# Fitting a minibinder to a bacterial cupin domain

A proline on one of the target's strands lies in the middle of this site, where several nonpolar side chains of the binder meet its ring. To one side runs a loop leading to a group of aromatic residues, and to the other lies a glutamate. The target is a bacterial cupin domain-containing protein, and the binder is a helical miniprotein of 72 residues.

Target sequence: MEIRRIGSQPSGKGPFDYFTGTVRIDPLIEAADPARVAAAAVTFEPGARTAWHTHPLGQTLIVTAGHGRVQREGGRIEEINPGDVVWFPPGEKHWHGASPTTAMTHIAIQERLDGKAVEWLEKVSDDQYLSRD

Starting binder: SEEERLRRLREEALRELREIARREIRDGEDRENQMAHYAAGLRSIRAAGSLRELRSAAQFSARVLENLADFV

Backbone model:
Amino acid sequence: MEIRRIGSQPSGKGPFDYFTGTVRIDPLIEAADPARVAAAAVTFEPGARTAWHTHPLGQTLIVTAGHGRVQREGGRIEEINPGDVVWFPPGEKHWHGASPTTAMTHIAIQERLDGKAVEWLEKVSDDQYLSRD
Amino acid sequence: SEEERLRRLREEALRELREIARREIRDGEDRENQMAHYAAGLRSIRAAGSLRELRSAAQFSARVLENLADFV
């Protein structure tokens, strides 16, 4: 049994290459082999979001605070709220972030396949994010 | 002994994390946060009281430095 205490790990900043706006990443778990799970609490400032990306074994989001947005390739933007759970299947291109006016925090949970948990793709433009296209 | 093996493996883990930090920490906006993660990683590896804890601390610290965005 391992307990990772709140405050034991510094917060990190979402790298500019994979995020738009200000994103805080609080790593929670990176399981040792043979387990493959990793998780973080991720906080998005209003208007902030990930780039488009995929996960080889899918991704679970659990919204804990604020108001957020998600979109799969070919779908409409869906709003997400505290208590909501989002499942993105393996290989589904998607993005997630805060609403334009309200910050959002979610837990993200995904698994590594052959050491890789994510494939980052292009950034989400302001027009895409605001549904102006 | 287990203590001697733990000490030897801890020294190896510290050396490996330093090499990862030298490779991954760049000048720029993220440097301060990366340095904080590196320092936290060093503290966790030094504080590990078992081989299991050492392996967990070393892997977590390495992944945070190499692939922080992958946690998202």

Structures and outcomes alike come from computation, with no assay behind either.

The proline is the target's Pro27. The binder approaches it with helices 2 and 3 and a C-terminal tail. Each design below carries two mutations in the binder and is compared with the working design, the best one so far.

## The tail and helix 3

The first design takes serine 56 to arginine in helix 3 and phenylalanine 71 to arginine in the tail. Predicted binding is reduced, and the binder cannot be placed reliably. Ser56 had hydrogen-bonded to the target's Glu2, while Phe71 lay against its Pro27, Glu30 and Ala40. A charged group probably suits that largely nonpolar pocket poorly, though either arginine could be responsible.

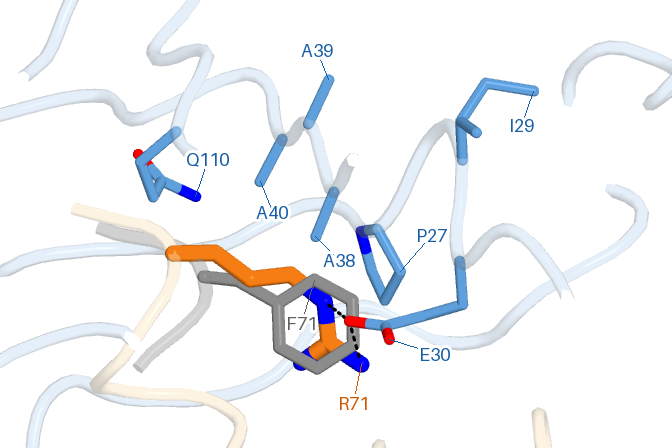
Phenylalanine 71 to arginine near the target's Pro27, Glu30 and Ala40, with the old side chain gray, the new one orange and target residues blue. Each close-up shows one of several predicted models, with close polar atoms joined by dashes; only those that persist from model to model count as bonds in the text.

Leucine 68 to proline and aspartate 70 to glycine, both in the tail, reduce predicted binding and leave the complex uncertain. Leu68 had covered the target's Gly12, Ile25 and Pro27, and Asp70 had touched Val118 and bonded to Gln110 through its backbone. Proline restricts a backbone and glycine loosens it, so the tail may no longer hold its shape.

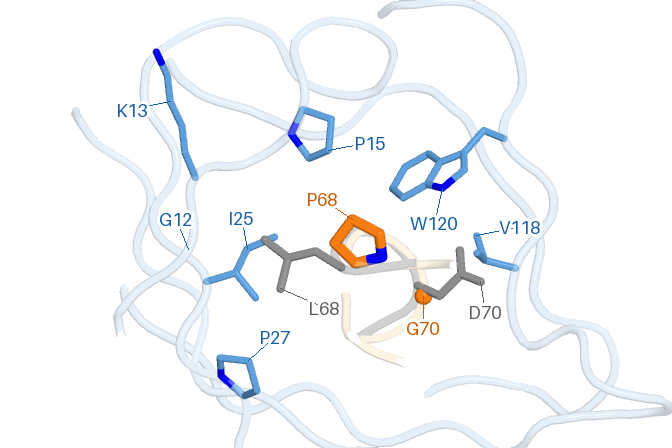
Leucine 68 to proline and aspartate 70 to glycine, with the target's Ile25, Pro27 and Val118.

With arginine 63 to glutamate in helix 3 and alanine 69 to proline in the tail, predicted binding is unchanged. Pro69 meets the same target residues as alanine: Pro15, Tyr18, Phe19 and Trp120. Position 63 trades a salt bridge with the target's Glu30 for a like-charge pairing, but escapes one with Arg112. These effects may cancel, perhaps helped by a new hydrogen bond from the binder's Asp70 to Trp120.

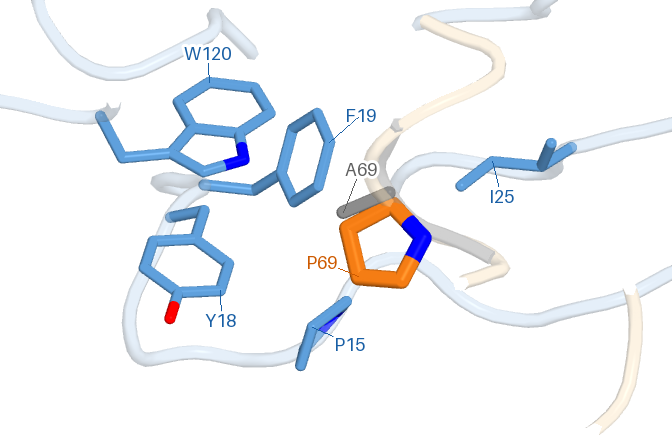
Alanine 69 to proline beside the target's Pro15, Tyr18, Phe19 and Trp120.

## Helix 2 and the surface around Pro27

Next come arginine 26 to lysine, in the loop before helix 2, and histidine 37 to phenylalanine, within that helix. Predicted binding improves, and this becomes the working design. Phe37 gives up the histidine's hydrogen bond to the target's Gln9, keeps Pro10 and Gly12, and adds Ser11 and Pro27. The binder's Asn33 also gains a bond to the backbone of Lys13. Neither residue at 26 holds a lasting contact, so the likelier cause is a nonpolar ring lying well against prolines and glycine.

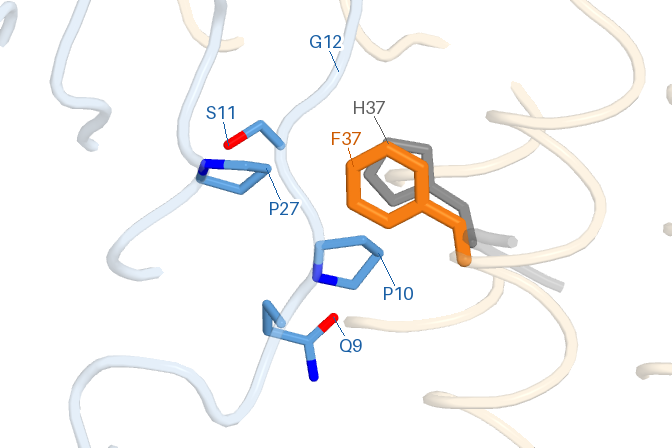
Histidine 37 to phenylalanine among the target's Gln9, Pro10, Gly12 and Pro27.

Phenylalanine 37 to isoleucine, together with phenylalanine 60 to leucine in helix 3, sharply reduces predicted binding. Ile37 retains only the target's Gly12. Phe60 had spanned Arg4, Gln9, Pro27, Ile29 and Glu30, whereas leucine reaches just Gln9. Both replacements are hydrophobic, which suggests that the breadth of a ring matters at one or both positions.

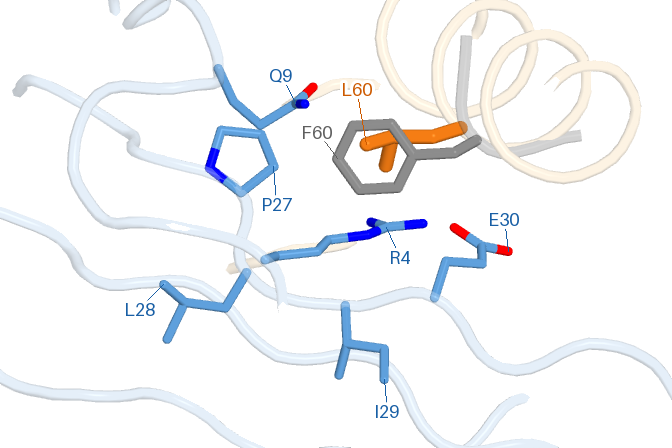
Phenylalanine 60 to leucine, with the target's Arg4, Gln9, Pro27 and Ile29.

Predicted binding holds steady after asparagine 33 to serine in helix 2 and leucine 68 to valine. Serine loses the hydrogen bonds to the target's Ser11 and Lys13 backbone, and valine keeps only Ile25 of the leucine's partners. Those lost contacts appear dispensable here.

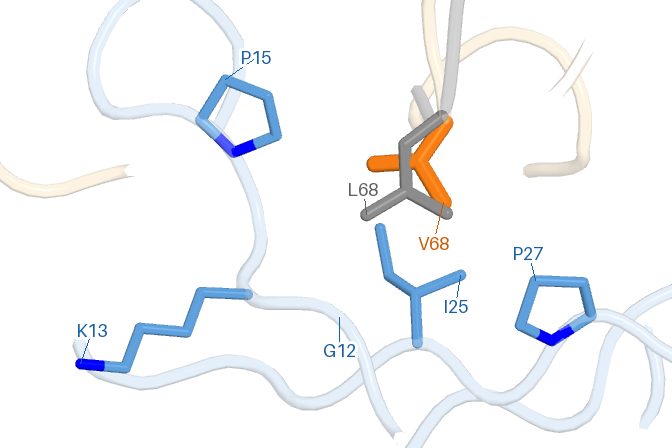
Leucine 68 to valine near the target's Gly12, Ile25 and Pro27.

Glutamate 29 to aspartate and aspartate 30 to alanine, in the loop before helix 2, also leave predicted binding unchanged. In the working design Glu29 has no persistent partner and Asp30 only grazes the target's Lys13. Neither replacement settles on the target, so little seems to be at stake.

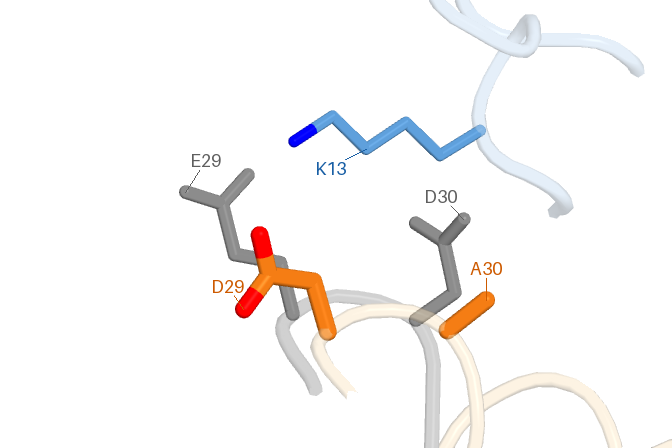
Glutamate 29 to aspartate and aspartate 30 to alanine, with the target's Lys13.

Pairing glutamine 59 to serine in helix 3 with leucine 68 to phenylalanine makes no difference to predicted binding. Serine drops the glutamine's hydrogen bond to the target's Ala31 backbone, while Phe68 adds Lys13 to the leucine's contacts. Position 68 apparently accepts nonpolar side chains of quite different sizes.

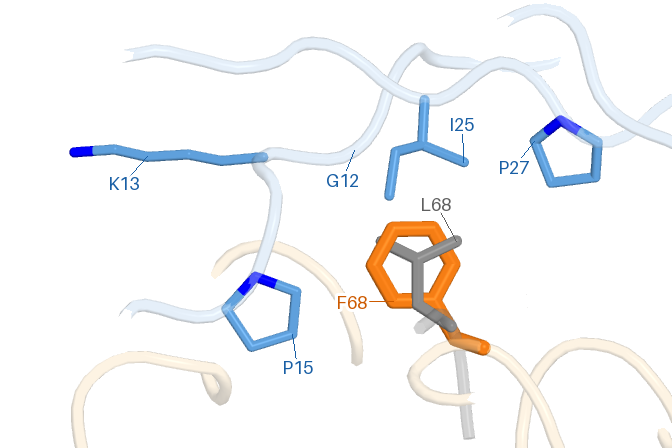
Leucine 68 to phenylalanine beside the target's Gly12, Lys13, Ile25 and Pro27.

Asparagine 33 to aspartate and arginine 63 to lysine improve predicted binding, and both enter the working design. Asp33 loses the bond to the target's Ser11 but keeps the one to Lys13, and its new charge forms a salt bridge with Arg24. Lys63 still rests against Glu30, without the arginine's salt bridge or its close approach to the positive Arg112. Better charge matching at either position could explain the gain.

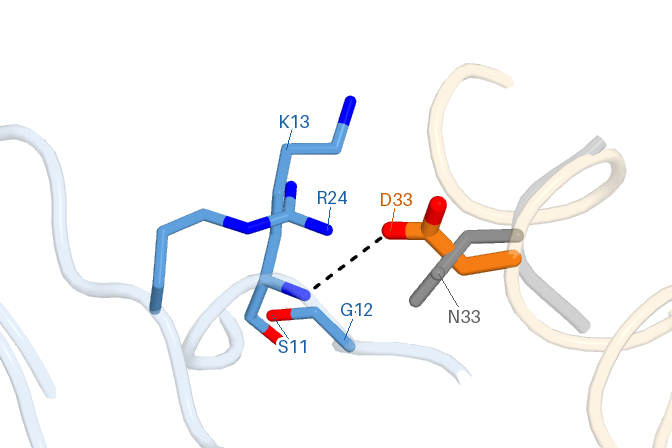
Asparagine 33 to aspartate, with the target's Gly12, Lys13 and Arg24.

In helix 3, arginine 55 to lysine and valine 64 to tryptophan bring a large reduction in predicted binding. Position 55 merely loses a glancing touch on the target's Ala32 and Asp33. Trp64 keeps the valine's contact with Pro27 and extends to Gly12, but the binder's Phe37 comes away from Pro27. The bulky indole probably crowds that ring out.

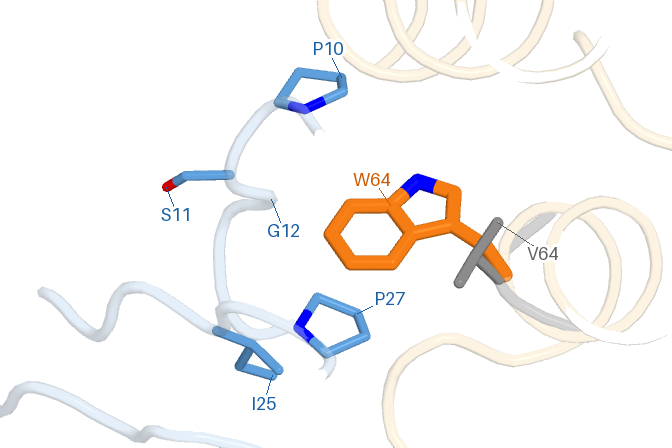
Valine 64 to tryptophan near the target's Gly12 and Pro27.

## The flanks at Pro10 and Glu30

Aspartate 30 to asparagine with glutamine 59 to phenylalanine leaves predicted binding where it was. Asn30 gains a hydrogen bond to the target's Lys13 backbone. Phe59 replaces the glutamine's bonds to the target's Glu30 and Ala31 with packing that runs from Glu30 to Ala32 and includes Arg112. This edge seems to accommodate either chemistry.

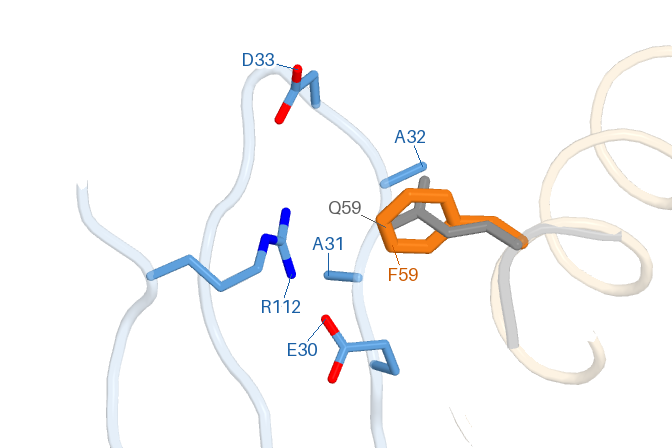
Glutamine 59 to phenylalanine beside the target's Glu30, Ala31, Ala32 and Arg112.

Predicted binding falls steeply with alanine 36 to valine and phenylalanine 37 to proline, and no dependable arrangement of the complex emerges. Both original residues lay on the target's Pro10. Proline removes the aromatic ring and a backbone hydrogen bond donor, and valine also favors helices less than alanine does, so helix 2 may be distorted.

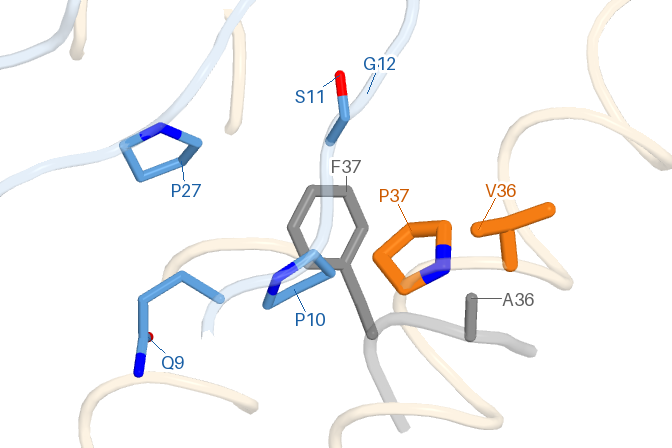
Alanine 36 to valine and phenylalanine 37 to proline, with the target's Pro10, Gly12 and Pro27.

The following design combines alanine 40 to histidine in helix 2 with phenylalanine 71 to tyrosine. Predicted binding is unchanged. His40 sits against the target's Gln9 and Pro10, which alanine only brushed. Tyr71 hydrogen-bonds to Glu30 and meets the target's Ala38 and Ala40, but loses Pro27 and the backbone bond to Gln110. It looks like an even exchange.

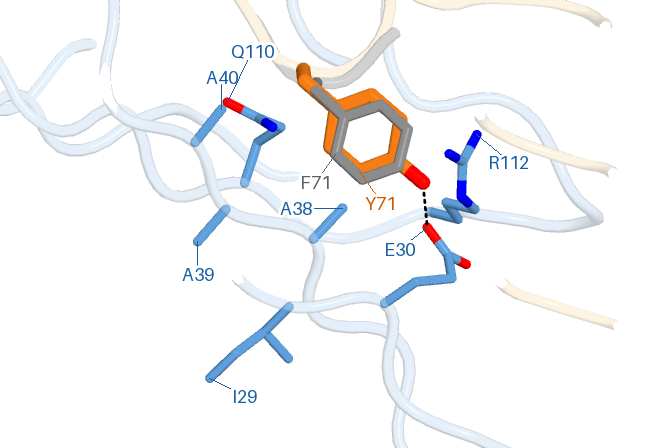
Phenylalanine 71 to tyrosine among the target's Glu30, Ala38, Ala40 and Gln110.

Phenylalanine 37 to tyrosine and arginine 55 to methionine reduce predicted binding. Tyr37 keeps the ring's packing and adds hydrogen bonds to the target's backbone at Pro10, Gly12 and Ile25, while Met55 loses only a marginal contact. The contacts do not explain the decline. Burying a hydroxyl may cost more than its bonds return, or Arg55 may matter indirectly.

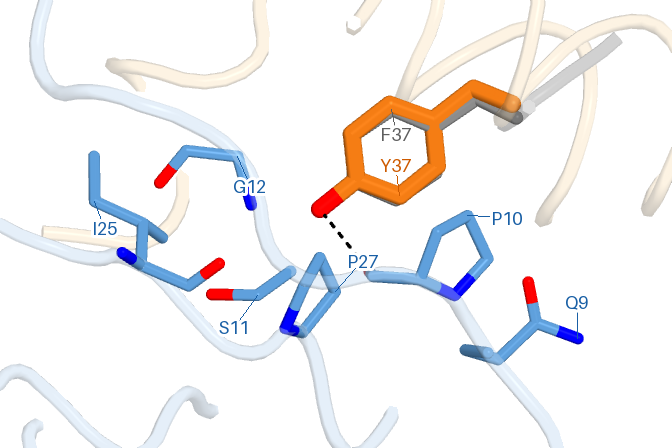
Phenylalanine 37 to tyrosine, with the target's Pro10, Gly12, Ile25 and Pro27.

## The aromatic patch and helix 3

With aspartate 30 to serine and alanine 69 to tryptophan, predicted binding is improved, and the pair is carried forward. Ser30, like the aspartate, only skims the target's Lys13. Trp69 keeps the alanine's contacts with Pro15, Tyr18 and Trp120 and also reaches Phe19, plausibly filling this aromatic patch better. The binder's Lys26 now joins in, lying against Pro15 and Tyr18 and forming a salt bridge with Asp17.

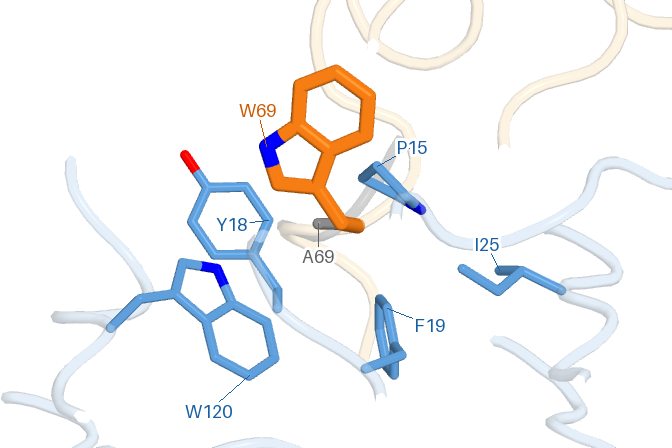
Alanine 69 to tryptophan among the target's Pro15, Tyr18, Phe19 and Trp120.

Aspartate 27 to glutamate, in the loop before helix 2, and glutamine 59 to asparagine greatly reduce predicted binding. Asp27 had rested on the target's Phe16, with a hydrogen bond between their backbones. Glu27 instead puts its charge near the target's Asp17, and the binder's Lys26 loses its contacts. Asn59 bonds to the Glu30 backbone in place of the glutamine's bonds. Since 59 has tolerated other changes, disruption of the loop is the likelier cause.

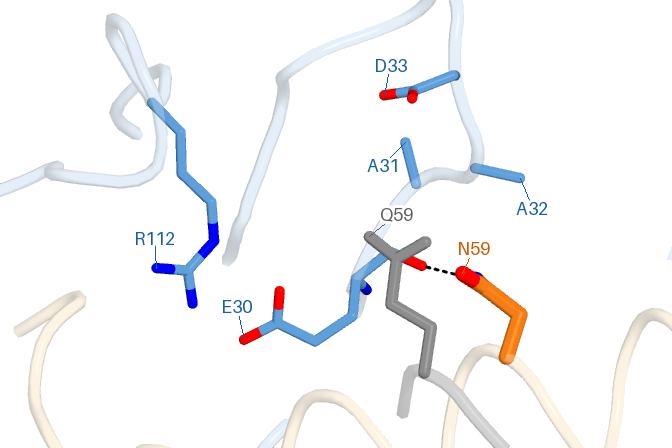
Glutamine 59 to asparagine near the target's Glu30, Ala31 and Ala32.

Alanine 36 to leucine with phenylalanine 60 to serine lowers predicted binding. Leu36 still touches the target's Pro10, but Ser60 offers only a hydrogen bond to the Glu30 backbone in return for the ring's broad packing. The binder shifts, and its Lys26 disengages. Phe60 probably helps seat the whole interface, although the leucine may contribute to the loss.

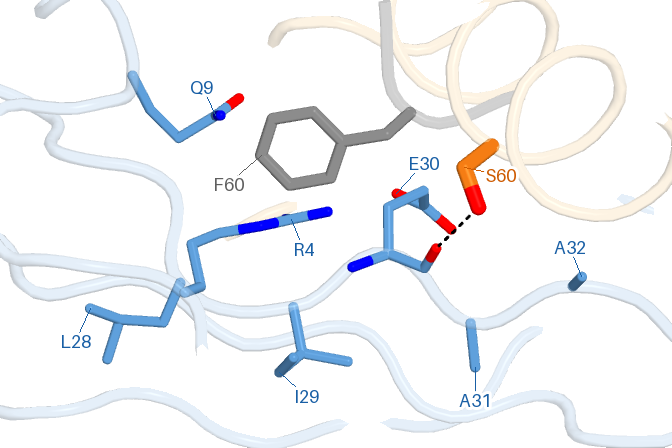
Phenylalanine 60 to serine, with the target's Arg4, Gln9, Ile29 and Glu30.

Lysine 26 to arginine and lysine 63 to tyrosine reduce predicted binding substantially. Arg26 keeps none of the lysine's contacts with the target's Pro15, Asp17 and Tyr18. Tyr63 spreads from Glu30 onto Ala38 and Arg112, yet elsewhere the binder's Asp27 loses its bond to Phe16, Asp33 its bridge to Arg24, and Phe60 its contact with Glu30. Either mutation could have unsettled the fit.

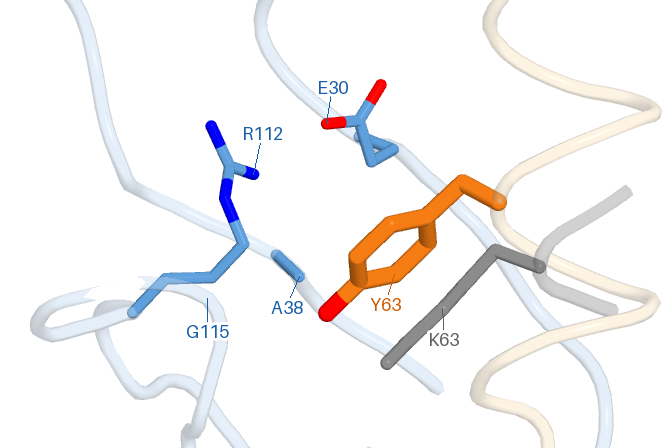
Lysine 63 to tyrosine beside the target's Glu30, Ala38 and Arg112.

## What this surface asks of a binder

The best design overall carries Lys26, Ser30, Asp33, Phe37, Lys63 and Trp69. Its predicted binding is greatly improved over the start, and its interface is modelled with confidence.

Final binder: SEEERLRRLREEALRELREIARREIKDGESREDQMAFYAAGLRSIRAAGSLRELRSAAQFSAKVLENLWDFV

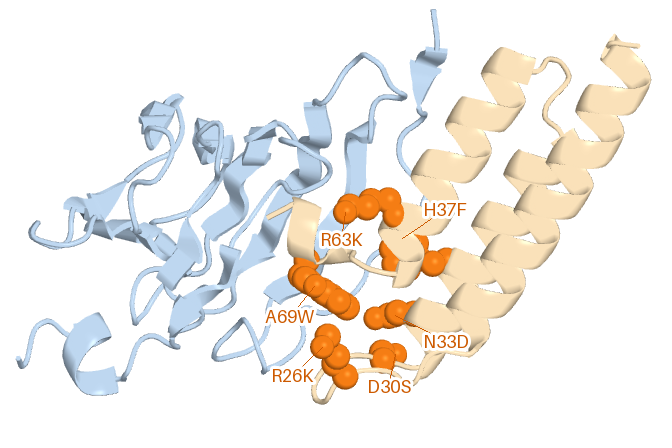
The final complex, with the target pale blue, the binder pale orange and side chains that differ from the start as orange spheres.

The predictions favor a nonpolar core around the target's Pro27, made from the binder's Phe37, Phe60, a compact Val64, a hydrophobic residue at 68 and an aromatic ring at 71. In the tail they favor Trp69 against the target's aromatic patch, while Val72, never varied, covers Phe19, Ile25 and Val42.

At the rim, the preferred binder residues are Asp33 facing the target's Arg24, Lys26 facing Asp17, Asp27 against Phe16 and Lys63 beside Glu30. Binder positions 29, 30 and 40 look permissive, and 59 accepts several kinds of side chain.

The computed results argue against losing the ring at 37 or 60, tyrosine at 37, great bulk at 64 or 63, arginine at 71, glutamate at 27, and proline at 37 or 68. Because the mutations came in pairs, each of these assignments remains an inference.